# Side-chain swaps in a minibinder against a DUF2622 protein

The target was a DUF2622 domain-containing protein from the Parcubacteria group.

Target sequence: MKSYTVRIELQNSVLGDYEPLHAAMESAGFRKFIISDQGIKYKLPNGEYNISGNFDRATILSLSKNAVTTTNKNAEILVTESSGRTWANLKVIK

Starting binder: SEREREFEFWVAFFASVLREKMAREGIKSREEISRLVDDFVNSFAEVKGGLSEATIERMKRRLMEKLLQ

Backbone model:
């Protein structure tokens, strides 16, 4: 079980271009939130996604690249395998 | 239906991802590809949640078909 944070920035984009990205990412099992040790969901900043599963980093990048193709935009993509995450001022979701 | 469109999206989407992994790792035998598909689909089912056993097995069969072409 590994946790990943993925940062995606669409190039030459307008606001609506992120909607198909969000849909494709969620369909592939990514979420726009993280869950604390106490079970509380916190919304990630725009352009950031979370997935925890038995996948390697290269596979997470491949999934992210395929999701970006649904936007017909180029994107900068960063995949980070996380040993832990700490945050401030993220909104609680519930 | 929306479920059939989502399923077809997954099969095409994941076949592309698995072909890249096969190329990166030199995976070529049917036994290796079968293990890859099993591992991947089981991991996706855990992450996605709510997939029936029938859907999981159907996805495995469809991916094997695409990857063995």
């Amino acid at each position: 079980m590994k946790s990943y944070t993925v940062r995606i920035e669409l190039q030459n984009s307008v606001l609506g271009d992120y909607e198909p990205l969000h849909a494709a990412m969620e369909s592939a099992g990514f979420r726009k939130f993280i869950i604390s040790d106490q079970g509380i969901k916190y919304k990630l900043p725009n352009g950031e996604y979370n997935i925890s599963g038995n996948f390697d980093r290269a596979t997470i990048l491949s999934l992210s690249k395929n999701a970006v193709t649904t936007t017909n935009k180029n994107a900068e993509i960063l995949v980070t395998e996380s040993s832990g995450r700490t945050w401030a001022n993220l909104k609680v979701i519930k | 239906s929306e479920r059939e469109r989502e399923f077809e999206f997954w099969v095409a989407f994941f076949a592309s991802v698995l072909r890249e992994k096969m190329a990166r790792e030199g995976i070529k035998s049917r036994e290796e590809i079968s293990r890859l598909v099993d591992d991947f689909v089981n991991s996706f089912a855990e992450v996605k949640g709510g997939l029936s056993e029938a859907t999981i097995e159907r996805m495995k069969r469809r991916l094997m078909e695409k990857l063995l072409q």

All structures and outcomes here reflect a computed picture of the interface, with nothing measured at the bench.

## Variant 1

The binder first received F13M/K48S/K66V. F13 had rested against target A28, L63, N66 and A67, K48 grazed target E26, S27 and R31, and K66 had no lasting contact. Predicted binding improved, and this variant became the parent for subsequent swaps. M13 still met target A28, L63 and N66, while S48 only brushed target R31. Flexible methionine may have fitted this helical surface more easily than a rigid ring, though its effect was not isolated.

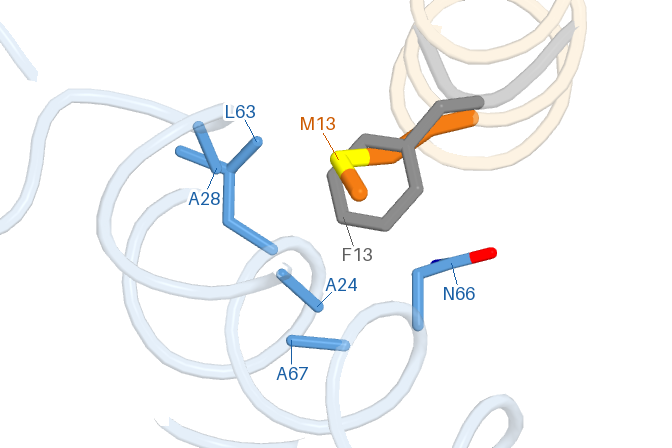
F13M beside target A28, L63, N66 and A67, with the old side chain gray, the new one orange and target residues blue. Dashes in these pictures mark polar contacts in a single prediction; the description keeps to bonds found in a majority of the models.

## Variant 2

F9V/V17I/F44Y changed the binder's contacts with target S27 and T70, S62 and L63, and A28, respectively. It came out far behind in the prediction. I17 kept the same partners and Y44 added a hydrogen bond to the target's S27 backbone, but V9 lost contact and binder W10 gave up its own bond to that backbone. Valine was probably too short, and tyrosine may have competed with W10.

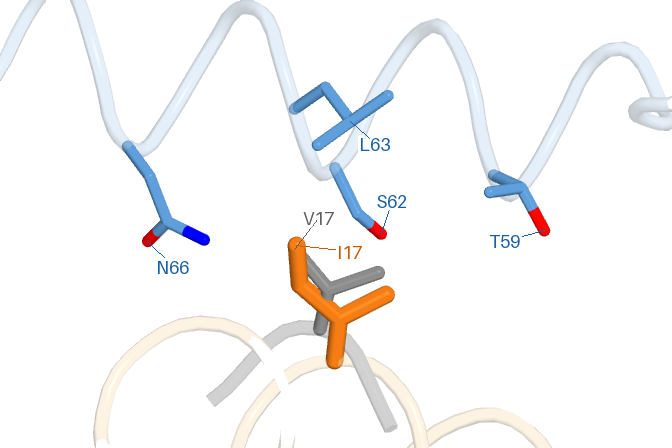
V17I near target T59, S62, L63 and N66.

## Variant 3

F40Q/V47Y altered the binder's second helix, where F40 lay against target F55 and T59, and V47 against target I51 and F55. Predicted binding was greatly reduced, and the binder could not be placed reliably. A polar glutamine may suit this hydrophobic patch poorly, or tyrosine may have crowded it.

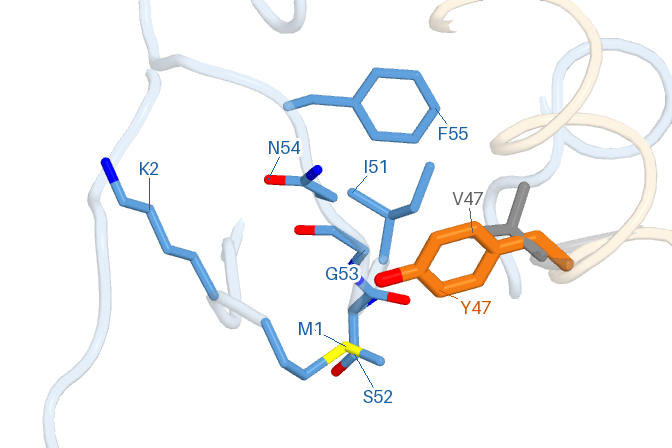
V47Y laid onto the parent's pose, near target I51, N54 and F55.

## Variant 4

Before F14Y/E20K, binder F14 touched target L63, while E20 hydrogen-bonded to target S62 and formed a salt bridge with target K65. The variant was far inferior by the score, with no dependable binding geometry. Lysine could have repelled K65, and the tyrosine hydroxyl may have been costly to bury beside a leucine.

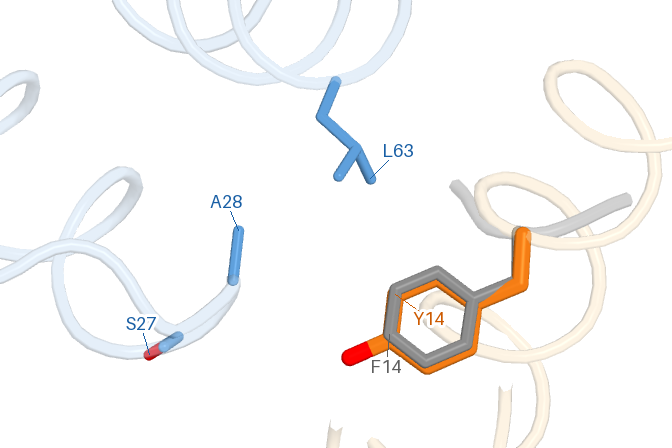
F14Y with target S27, A28 and L63.

## Variant 5

V47A/S48K shortened the binder valine lying on target I51 and F55, and restored lysine where serine had skimmed target R31. This pair came out ahead in the prediction and was carried forward. A47 stayed on target I51, and binder F40 now reached target L63. K48 hydrogen-bonded to the target's E26 backbone and, through its own backbone, to target R31, despite their like charges. Since lysine had only grazed this site in the starting design, the smaller alanine may have let the helix settle closer.

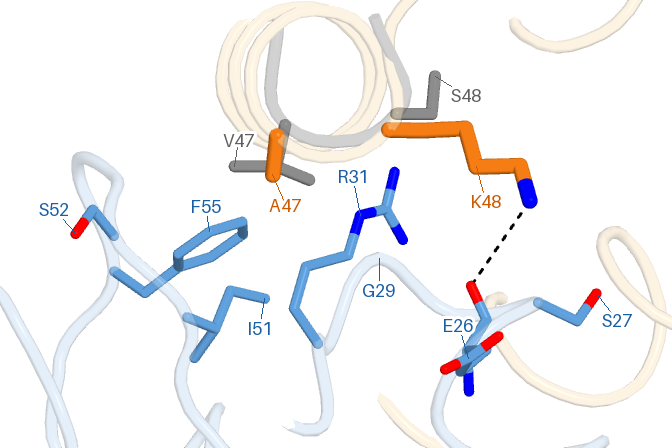
V47A/S48K near target E26, R31, I51 and F55.

## Variant 6

M13W/S16L/R24M fell along the binder's first helix. M13 had sat against target A28, L63 and N66, S16 hydrogen-bonded to target N66, and R24 leaned on target A58. Together the swaps were expected to reduce affinity sharply. W13 reached target A24 and A67 but left L63, L16 made no stable contact, and M24 scarcely met A58. The bulky indole and the missing serine hydroxyl are both plausible causes.

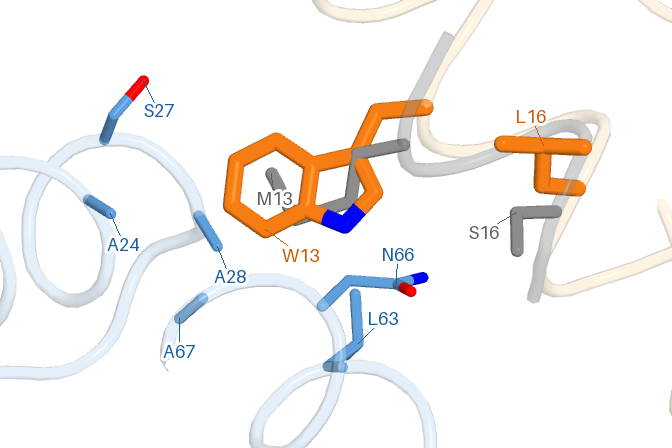
M13W/S16L beside target A24, A28, L63 and N66.

## Variant 7

In E20Y/K48H, the binder gave up the glutamate bonded to target S62 and the lysine engaging target E26 and R31. The prediction put it far behind the parent and left its position uncertain. Neither ring was likely to reproduce the hydrogen bonding of the flexible side chain it replaced.

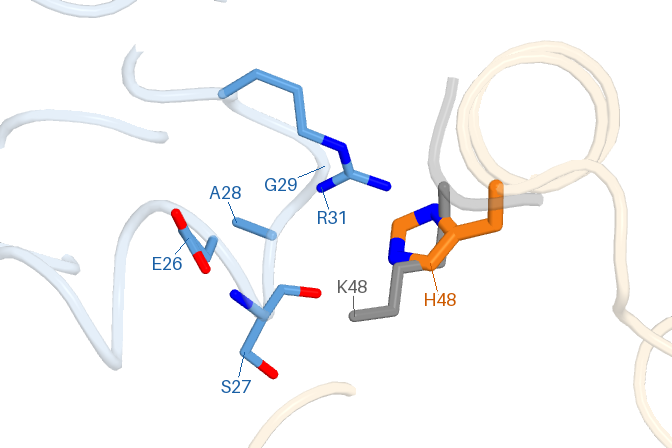
K48H laid onto the parent's pose, near target E26, G29 and R31.

## Variant 8

Next came K21N/E25Y/F44I. Binder K21 had formed a salt bridge with target D56, E25 sat near that same negative charge, and F44 covered target A28. Predicted binding dropped steeply, although N21 hydrogen-bonded to target T59 and Y25 to target D56. I44 shifted to target F55, and binder E6 and W10 lost their bonds to target S27. The new bonds apparently could not repay the lost salt bridge and the disturbance around S27.

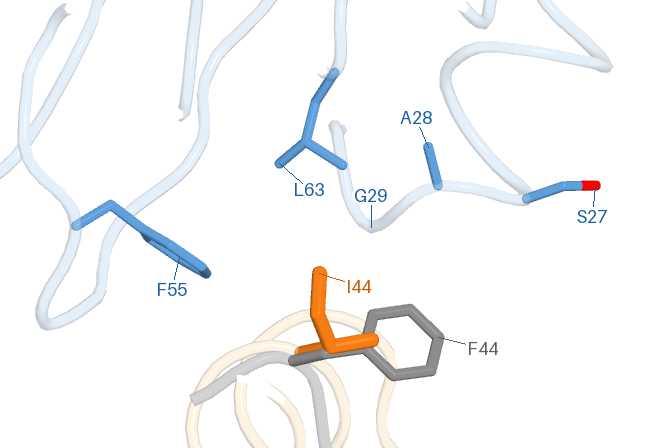
F44I among target S27, A28, F55 and L63.

## Variant 9

E20Y/R24Q replaced the binder's partners for target S62 and A58. By the score it was much inferior, and no trustworthy pose emerged. E20Y was shared with variant 7, which casts suspicion on the loss of glutamate, though it was never tested alone.

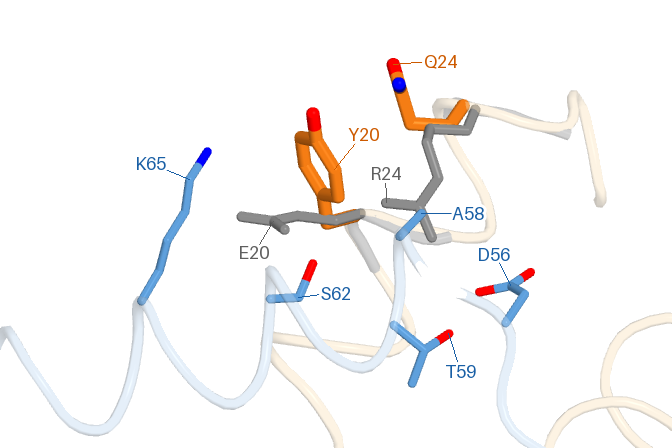
E20Y/R24Q near target A58, S62 and K65.

## Variant 10

M13V/S16N exchanged the binder methionine spanning target A28, L63 and N66, and the serine bonded to N66. Predicted binding was reduced. V13 retained only N66, N16 found no steady partner, and binder W10 lay against target A24, S27 and A28 without its hydrogen bonds. Short, branched valine probably could not fill methionine's space.

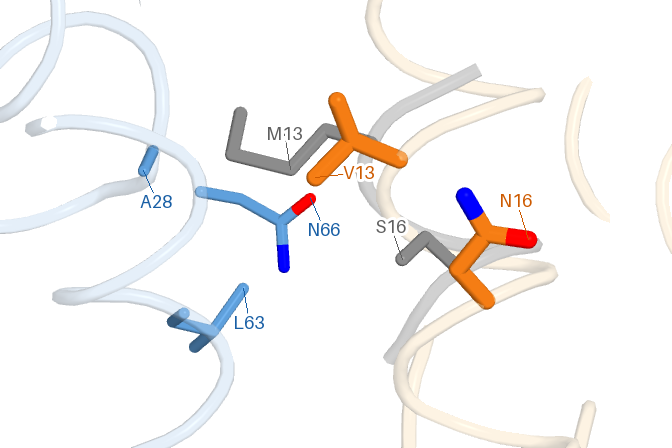
M13V/S16N facing target A28, L63 and N66.

## Variant 11

Before R24S/E25K/S43F, binder R24 touched target A58, E25 lay near target D56, and S43 bonded to the target's N54 backbone while touching its F55. The variant finished far behind in the prediction. F43 spread over target I51, G53, F55 and I60, but S24 lost contact, K25 hardly reached D56, and binder F40 left target L63. The added ring may have displaced the second helix, so broader contact need not mean a better fit.

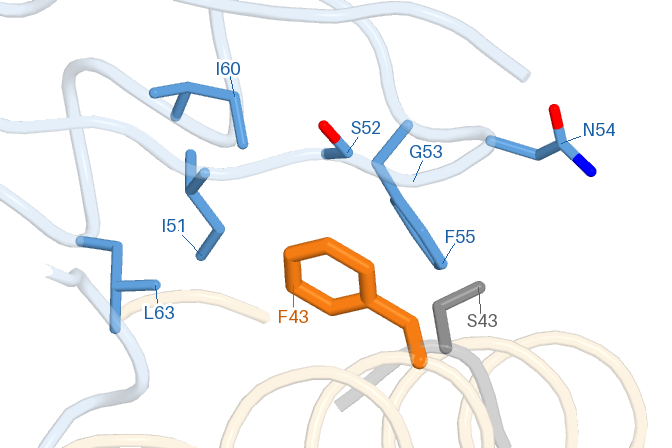
S43F near target I51, G53, F55 and I60.

## Variant 12

F14W/E20D enlarged the binder ring on target L63 and shortened the acid bonded to target S62. A large loss of affinity was predicted. W14 had no persistent target contact, D20 only brushed S62, and binder E6 and W10 lost hydrogen bonding to the target's S27 side chain. Both swaps preserved chemical class, suggesting that size mattered at one or both positions.

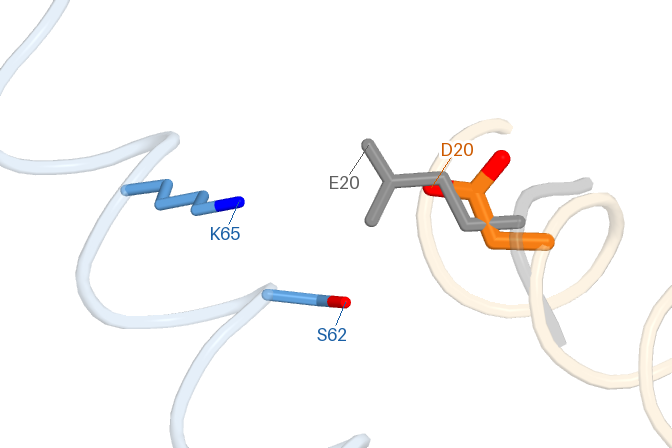
E20D beside target S62 and K65.

## Variant 13

M13V/R24Y revisited the binder methionine on target A28, L63 and N66, along with the arginine on target A58. It proved far inferior by the score. V13 again held only N66, Y24 did not engage the target, and binder W10 and S16 lost their hydrogen bonds. The resemblance to variant 10 suggests that M13 helped keep W10 in register.

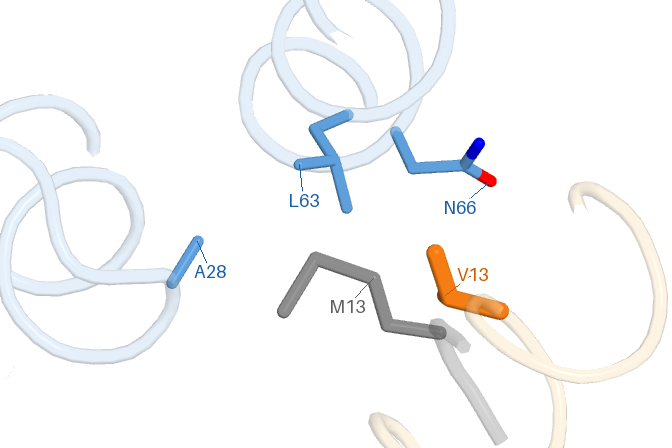
M13V with target A28, L63 and N66.

## Variant 14

V17E/E20S changed the binder valine nestled against target S62 and L63, and the glutamate bonded to S62. Predicted binding fell greatly, leaving no convincing placement. Burying a charge beside L63 was probably costly, and serine may have lacked the reach for S62.

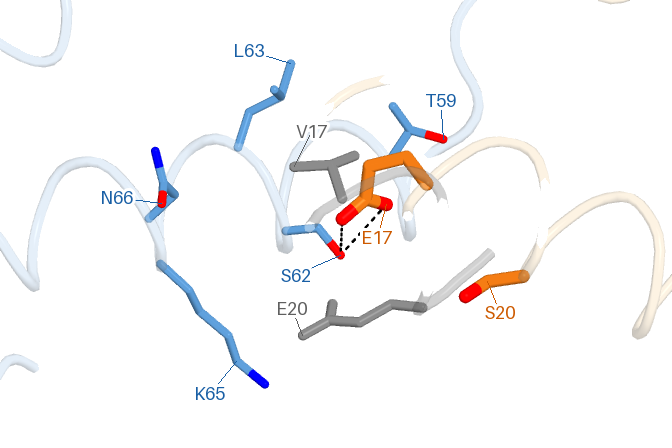
V17E/E20S near target S62, L63 and K65.

## Variant 15

E8Q/S43A paired a binder position lacking steady target contact with the serine that bonded to the target's N54 backbone and touched its F55. The swaps were expected to enhance affinity, and the variant became the parent. A43 rested against N54 and F55 without the hydrogen bond. Alanine favors helices and may have suited the neighboring aromatic ring, although an indirect contribution from Q8 cannot be excluded.

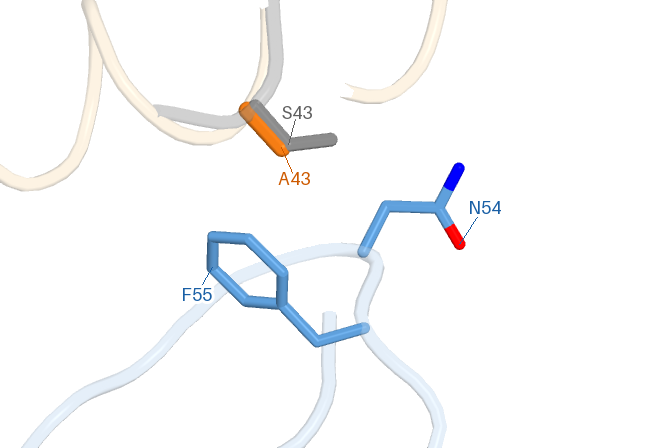
S43A beside target N54 and F55.

## Variant 16

F40L/A47E replaced the binder ring covering target F55, T59 and L63, and the alanine on target I51. This pair trailed the parent by a wide margin in the prediction, with an uncertain pose. As in variant 3, losing the ring or forcing a larger, more polar residue against I51 could have spoiled the hydrophobic fit.

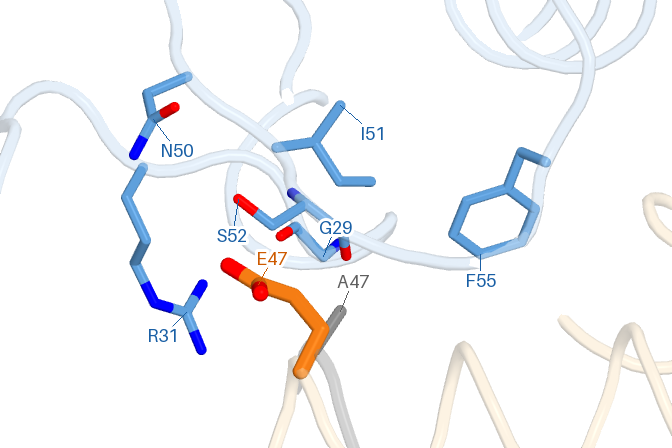
A47E near target G29, R31, I51 and F55.

## Variant 17

S16G/K48A trimmed the binder serine bonded to target N66 and the lysine contacting target E26, G29 and R31. Predicted binding was strongly reduced. G16 lost contact, and A48 kept only the backbone bond to R31. Any relief of charge repulsion seemed outweighed by the lost side-chain bonds, and glycine may also have loosened the helix.

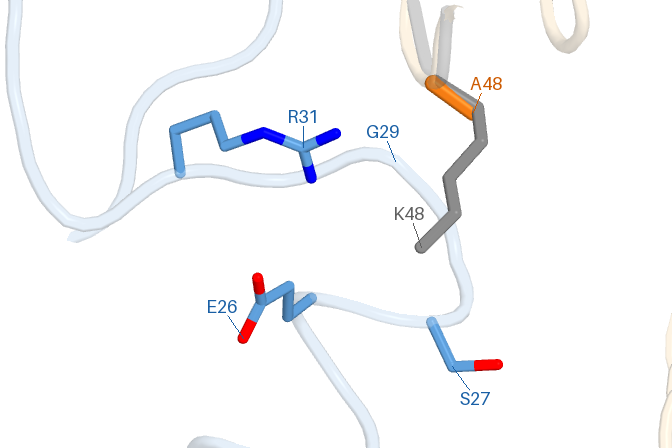
K48A with target E26, G29 and R31.

## Variant 18

F9M/E20G removed the binder ring lying on target A24 and T70, and the acid bonded to target S62. It came out far behind in the prediction. Neither new residue held a target contact, while binder M13 left target L63 and binder S16 lost its bond to target N66. The first helix had probably lost support on both sides of its center.

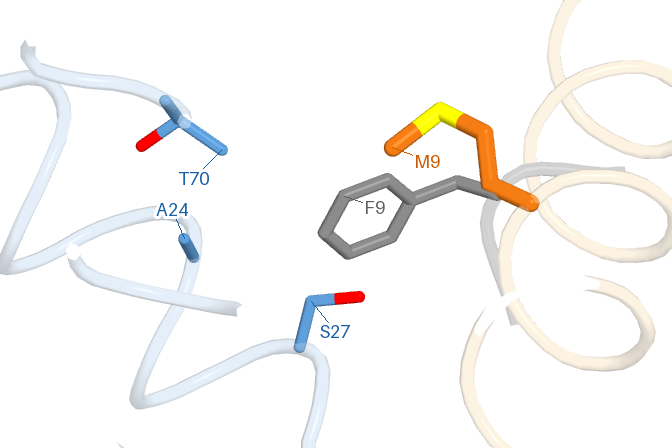
F9M near target A24, S27 and T70.

## The resulting design and what the target favors

Variant 15 was the best overall, far ahead of the start in the prediction and with a confidently modelled interface. It carried E8Q/F13M/S43A/V47A/K66V, with position 48 back at lysine.

Final binder: SEREREFQFWVAMFASVLREKMAREGIKSREEISRLVDDFVNAFAEAKGGLSEATIERMKRRLMEVLLQ

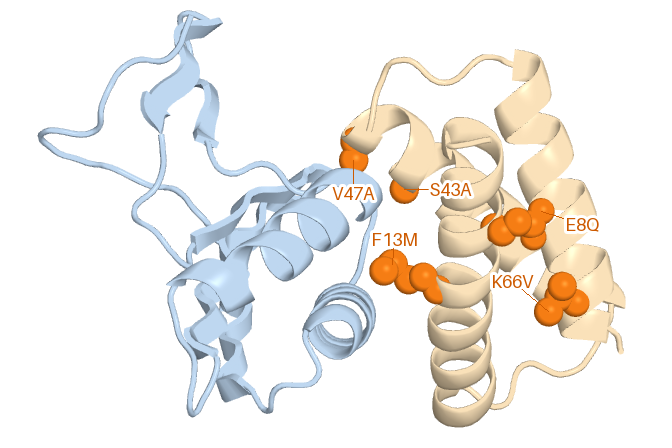
The final complex, with the target pale blue, the binder pale orange and side chains that differ from the start as orange spheres.

The predictions favored a hydrophobic center around target L63, built from the binder's flexible M13, compact V17 and aromatic F14 and F40. Phenylalanines at binder positions 9 and 44 extended it toward target A24, T70 and A28, while small alanines at 43 and 47 suited the surface around target I51 and F55.

Around that center, the favored design kept polar groups with enough reach: binder E6 and W10 to target S27, binder S16 to target N66, binder E20 to target S62, binder K21 to target D56, and binder K48 to the target's E26 backbone. The long binder R24 covered target A58.

The predictions disfavored variants with bulk at binder position 43, bulk or charge at 47, charge at 17, valine or tryptophan at 13, or replacements for S16, E20, R24 or the retained interface phenylalanines. Because swaps always came in groups, each single-position preference remains an inference.